Biochemist: The target is a phosphoribosyltransferase domain-containing protein from Gluconobacter.

Target sequence: MVCVSCEARPPVWSQARAAFEYDEWSRKLILPLKYADRTENARVLAKFMITAGHDILQDADIIVPVPLHRRKLWSRRYNQAALLGRLIAKKSGKAFVPDALQRTRSTQPLARLSPKERLEQVEGVFCVRSRSAPHMRGRNIVLVDDVLTTGVTATYCAKALLEIGASSVNILVAARAGNADEDDHSFLKE

Starting minibinder: QPDEDERDIILMFIILGYLIEELIKASARGGGSKKTKRKMKKIMKIIAKVVDVIIETLEELAEEDD

Folding the sequences together gives this model.
Amino acid sequence: MVCVSCEARPPVWSQARAAFEYDEWSRKLILPLKYADRTENARVLAKFMITAGHDILQDADIIVPVPLHRRKLWSRRYNQAALLGRLIAKKSGKAFVPDALQRTRSTQPLARLSPKERLEQVEGVFCVRSRSAPHMRGRNIVLVDDVLTTGVTATYCAKALLEIGASSVNILVAARAGNADEDDHSFLKE
Amino acid sequence: QPDEDERDIILMFIILGYLIEELIKASARGGGSKKTKRKMKKIMKIIAKVVDVIIETLEELAEEDD
């Protein structure tokens, strides 16, 4: 039983759920929600997310939002992930830790970074705040964001949470962006 | 907060009406094509999600009145 071929990288996060696929139709649905009344839009969107993520929310201990994004499909007037996370946590009866994660930046000049490190500077690197880390250990965490694209941001956030001792990390987003007809990556399941 | 839930339901019915209209347009214009059938399936899936959330919200409102 040689398991050298069994060194497959363990999944960073366990399961992902999205309320909508972000395509022509879901964009048209989401766009009016974006501009009407921010509070009403967030409440309705949170309801869709809770329905889509019912199974991962059932087992969750803590809801954590992805920190503020600079280049998102949605307007960056406030942290929409935190607003959605708060509403989901309230409705689901789960703890909410809005400042668990923070973005980090390299202090080195870009020229001294490897190609991988340069990508990380653009996509963002995250750490768990030291005062929040004890509350995360051994817990089942649901990470909330508004849009999932390549999953790079979600991966870095989940890695940070798992490294400090979280038992599991699941992903819950309002919309999955991308070309779903080309692959069956099923962000709703792993 | 019943008045917030009522507003949310109204918004969801507006969205539902829009989706039904788009489904009808897709059915009338391009029936039979693979692209049109895929579009109609996506719209129907979204409609089903909207209906589920409306029902859940209405059930919660009924429970709050008890």

Structural biologist: Every structure and effect on binding here is a computed prediction, presumably a reasonable guess, but not a measurement.

Biochemist: How does binding shift, if at all, with V50->S in the binder?

Structural biologist: It is predicted to shift downward. Serine on helix 2 still touches target F48, but a small polar side chain probably suits that aromatic ring less well than valine. The binder moves: its L19 meets target W25, while its D5 and D8 lose their salt bridges to target K47. The starting design remains the baseline.

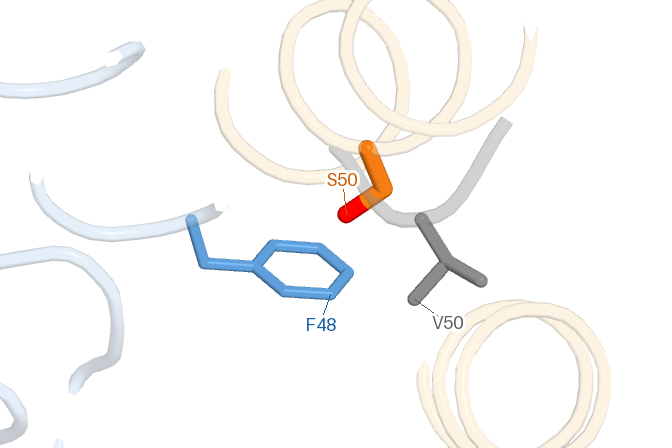
Binder V50->S beside target F48, with the old side chain gray, the new one orange and target residues blue. These views use one predicted model apiece and draw its polar contacts as dashes; the text follows the consensus of the predictions, so the two can differ.

Biochemist: What would you anticipate from A26->V together with K42->I?

Structural biologist: A predicted improvement. On helix 1, alanine has no steady contact, whereas valine reaches target W25. On helix 2, isoleucine trades lysine's salt bridge with target D23 for contact with that same tryptophan. Covering its broad ring with nonpolar side chains plausibly helps, though neither mutation can take the credit alone. Both enter the baseline.

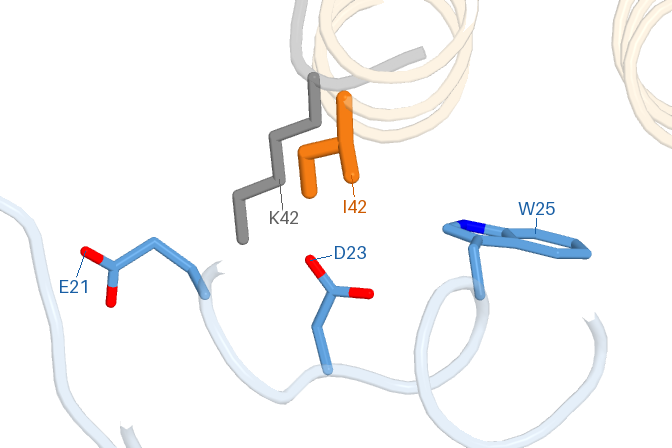
Binder K42->I with target E21, D23 and W25.

Biochemist: Would E4->V be a step backward or forward?

Structural biologist: A long step backward, the prediction says. In the baseline, this helix 1 glutamate lies against target R43; with valine, the binder cannot be placed reliably. An acidic side chain may matter near that arginine, or may stabilize the start of the helix. Binder E4 stays.

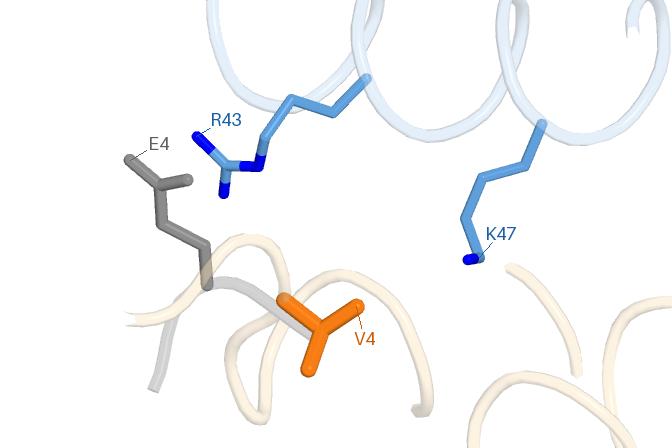
Binder E4->V with target R43 and K47.

Biochemist: Does L19->F strengthen or weaken the complex?

Structural biologist: It strengthens the modelled complex. Leucine on helix 1 touches target L29, and phenylalanine reaches W25 as well. Binder Y18 and I46 also pick up contacts with target K28 and S26, respectively. The larger ring seems to fill this hydrophobic patch better, and it is carried forward.

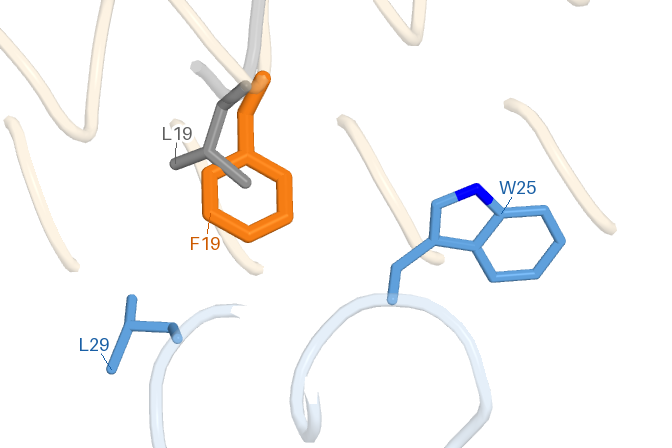
Binder L19->F with target W25 and L29.

Biochemist: In what direction, if any, would K39->S move binding?

Structural biologist: Upward, by prediction. Lysine on helix 2 rests against target W25; serine keeps that contact and adds a hydrogen bond to it. A short side chain bearing an oxygen may be the better partner here, since tryptophan can donate a hydrogen bond. Serine joins the baseline.

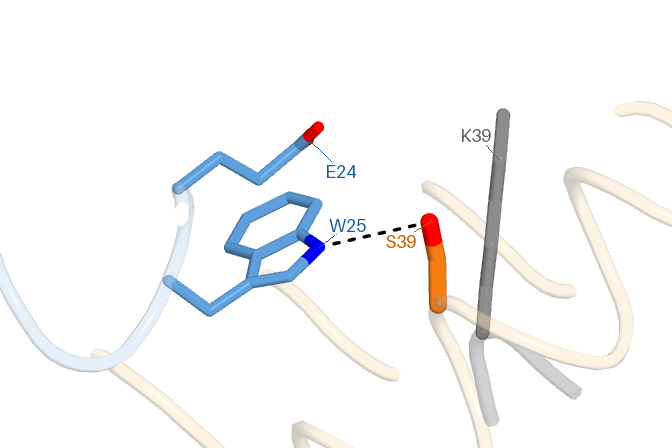
Binder K39->S with target E24 and W25.

Biochemist: Can you tell me how binding shifts with F19->K plus K49->R?

Structural biologist: Predicted binding shifts sharply downward, and no dependable arrangement emerges. In the baseline, binder F19 sits against target L29, while binder K49 on helix 2 touches target F20 and hydrogen-bonds to the backbone of target A19. Putting a charge into a hydrophobic patch is a likely cost, but the bulkier arginine could contribute too. Neither is kept.

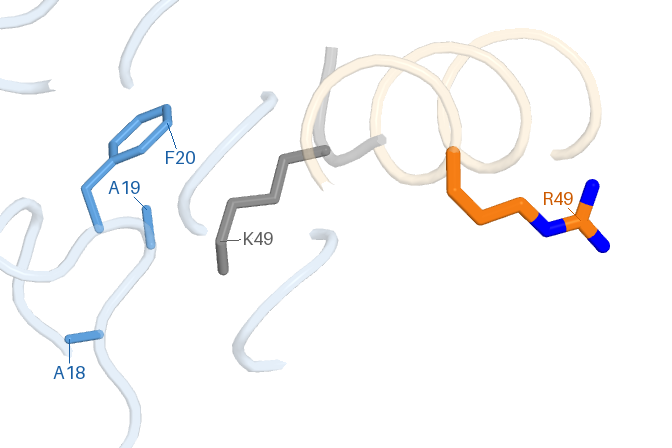
Binder K49->R, laid onto the earlier design's pose, with target A18, A19 and F20.

Biochemist: What outcome would you expect from D8->V with I46->V?

Structural biologist: A large predicted decline. On helix 1, binder V8 still touches target R43 and V44 but cannot form aspartate's salt bridges to R43 and K47. On helix 2, binder V46 keeps target S26 but loses W25. The binder also loses its D5 bridge to target K47 and its S39 hydrogen bond to target W25. New contacts, including bridges from binder E4 and E60 to target R43 and K47, apparently cannot compensate. Either mutation could be responsible, and both are dropped.

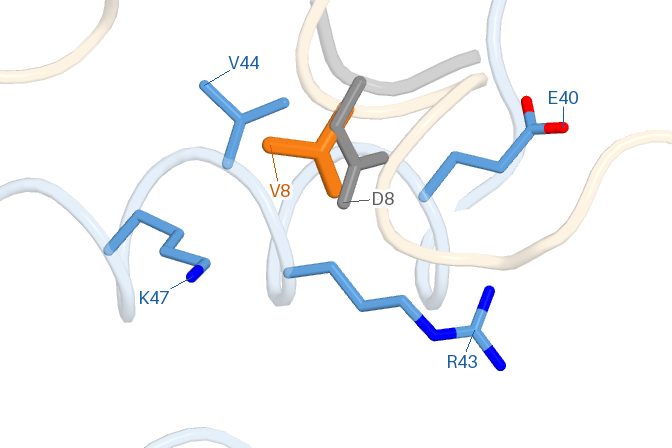
Binder D8->V with target E40, R43, V44 and K47.

Biochemist: Would G31->D be a step backward or forward?

Structural biologist: More like standing still, as computed. This position lies in a binder loop, and neither glycine nor aspartate makes lasting contact with the target, which probably explains the indifference. The baseline keeps glycine.

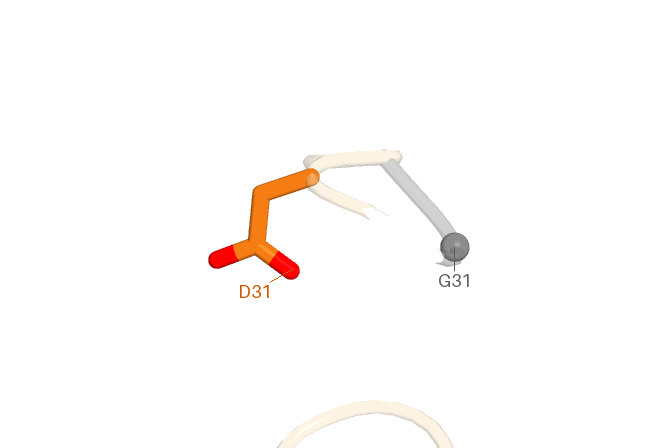
Binder G31->D, with the old binder laid onto the new pose and no target residue close enough to draw.

Biochemist: Does Y18->E make the complex stronger or weaker?

Structural biologist: Much weaker, in the prediction. Tyrosine on helix 1 lies against target K28, and with glutamate the binder finds no convincing position. Although an acid might seem a natural partner for lysine, the contact probably depends on a broad ring covering lysine's hydrocarbon stem. Tyrosine stays.

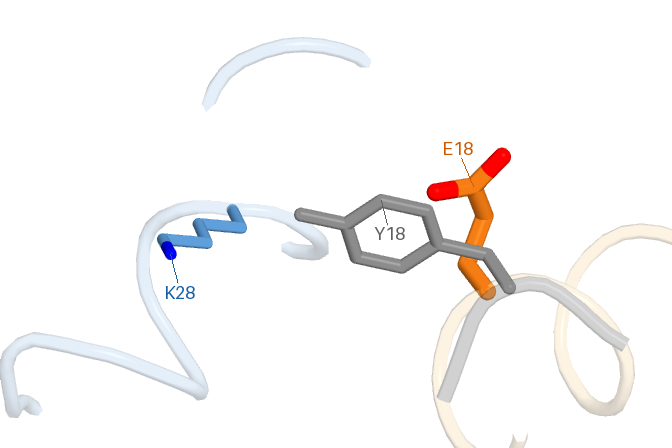
Binder Y18->E, laid onto the earlier design's pose, with target K28.

Biochemist: Which way, if any, would M12->L and S39->D together move binding?

Structural biologist: Upward, as modelled. On helix 1, methionine touches target V44, while leucine also reaches F48, perhaps fitting that nonpolar surface more snugly. Aspartate preserves serine's packing and hydrogen bond with target W25. It sits near the like charge of target E24, but binder K35 gains a salt bridge to that glutamate, which may offset the repulsion. Their separate effects are unknown, and both mutations join the baseline.

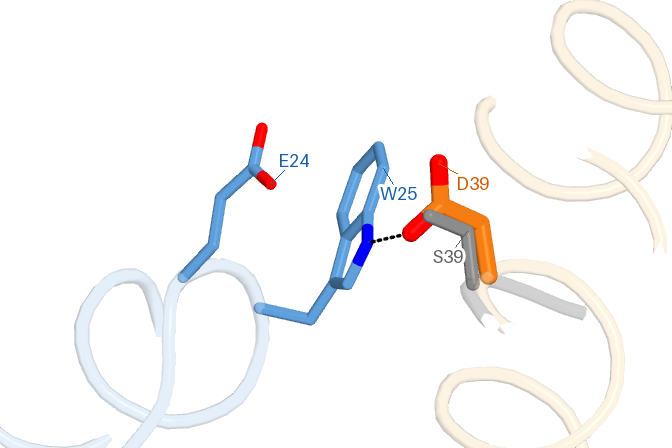
Binder S39->D with target E24 and W25.

Biochemist: How does binding shift, if at all, with I43->A and I46->V?

Structural biologist: It is predicted to shift far downward. Both helix 2 isoleucines lean on target W25. Binder A43 still touches it, but V46 loses it and only grazes target S26 and L29. Binder K35 loses its bridge to target E24, although binder F19 gains target W25 and binder E22 pairs with target K28. Thinner packing around the tryptophan is the likely cost. I46->V appears in this decline and an earlier one, but in neither is it alone. The baseline stands.

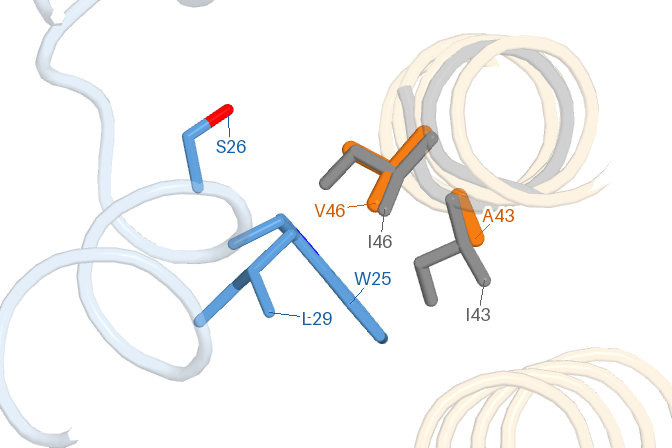
Binder I46->V and I43->A with target W25, S26 and L29.

Biochemist: What would you anticipate from F19->L?

Structural biologist: A decline in predicted binding. Phenylalanine contacts target L29, while leucine in this design has no steady partner. Binder Y18 also loses target K28, and binder K35 its bridge to target E24. This agrees with the earlier swap in the opposite direction and suggests the ring helps seat its neighbors. Phenylalanine stays.

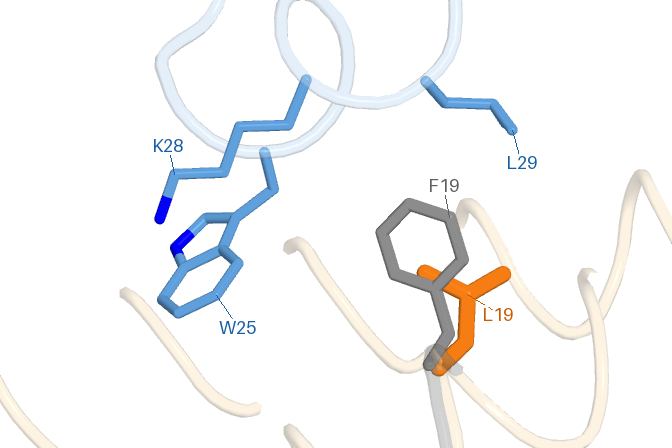
Binder F19->L with target W25, K28 and L29.

Biochemist: Would I42->V set the binder back or move it forward?

Structural biologist: Neither; expected binding is about the same. Both side chains touch target W25 from helix 2, so isoleucine's extra carbon seems dispensable here. The baseline retains isoleucine.

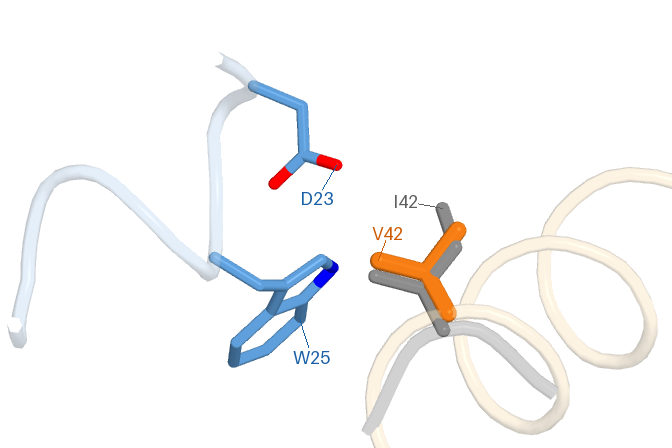
Binder I42->V with target D23 and W25.

Biochemist: Does Y18->W strengthen or weaken the complex?

Structural biologist: It is predicted to do neither. Tryptophan rests on target K28 as tyrosine does. Taken with the glutamate design, that suggests aromatic surface matters more than tyrosine's hydroxyl. The baseline is unchanged.

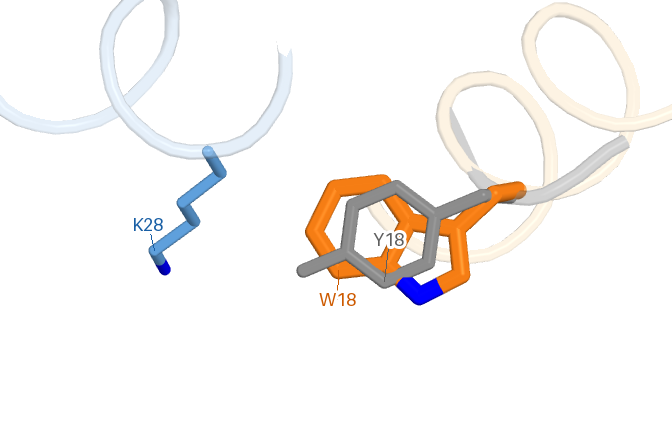
Binder Y18->W with target K28.

Biochemist: In what direction, if any, would K49->H with E60->K move binding?

Structural biologist: Downward, by prediction. Histidine keeps target F20, adds F48 and T51, and moves the backbone hydrogen bond from target A19 to F48. Farther along helix 2, binder E60's salt bridge to target K91 disappears, leaving the new lysine without a steady partner. Binder R7 also loses its bridge to target E40. The lost charge pairs may outweigh the added packing, but the mutations' effects cannot be separated. Neither is kept.

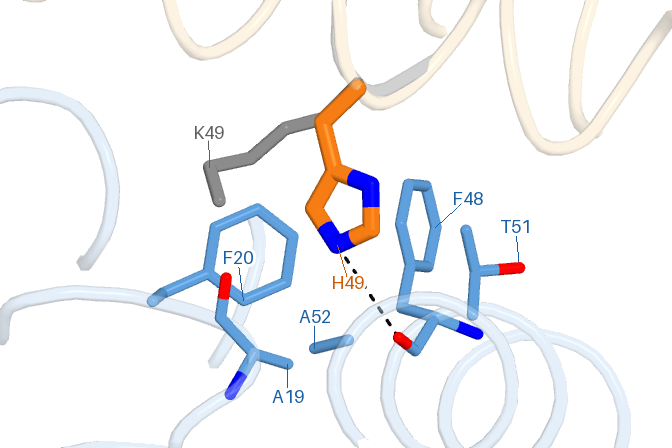
Binder K49->H with target A19, F20, F48, T51 and A52.

Biochemist: How does binding shift, if at all, with L11->A?

Structural biologist: It doesn't appreciably shift in the prediction. Leucine on helix 1 touches target V44, whereas alanine touches L33. Binder D8 and L12 also let go of target V44, and binder I15 of target L29, while binder I14 and I15 settle against target L33. The rearranged contacts seem to balance out. Leucine stays.

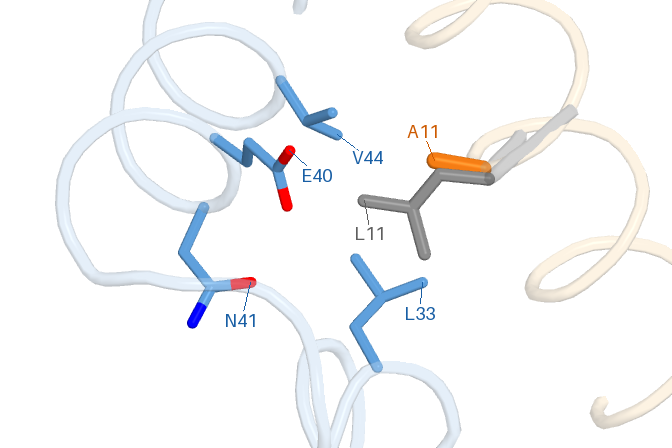
Binder L11->A with target L33, E40, N41 and V44.

Biochemist: Which design comes out best overall?

Structural biologist: The one carrying M12->L, L19->F, A26->V, K42->I and, by way of serine, K39->D. It is predicted to bind far better than the start, with a confidently modelled interface.

Its sequence: QPDEDERDIILLFIILGYFIEELIKVSARGGGSKKTKRDMKIIMKIIAKVVDVIIETLEELAEEDD

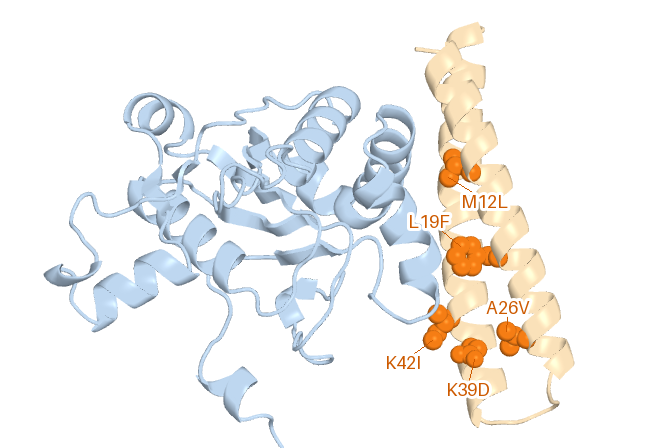
The whole final complex, with the target pale blue, the binder pale orange and side chains that differ from the start as orange spheres.

Biochemist: So what does this target want from a binder?

Structural biologist: The predictions favor surrounding target W25 with nonpolar side chains, here binder V26, I42, I43 and I46, plus a short hydrogen-bonding residue at binder position 39. They favor phenylalanine at binder position 19 against target L29, an aromatic ring at 18 against target K28, and hydrophobic residues at 12 and 50 against target F48. Around that core, they favor complementary charges: binder E4, D5 and D8 near target R43 and K47, binder E60 near target K91, and binder K35 near target E24.

The binder appears to tolerate alanine at 11, aspartate at 31 and valine at 42. The predictions argue against valine at 4, glutamate at 18, leucine at 19 and serine at 50. On the less certain evidence of paired mutations, they also discourage putting a charge at 19, removing the acids at 8 and 60, replacing the lysine at 49, and shrinking the isoleucines at 43 and 46.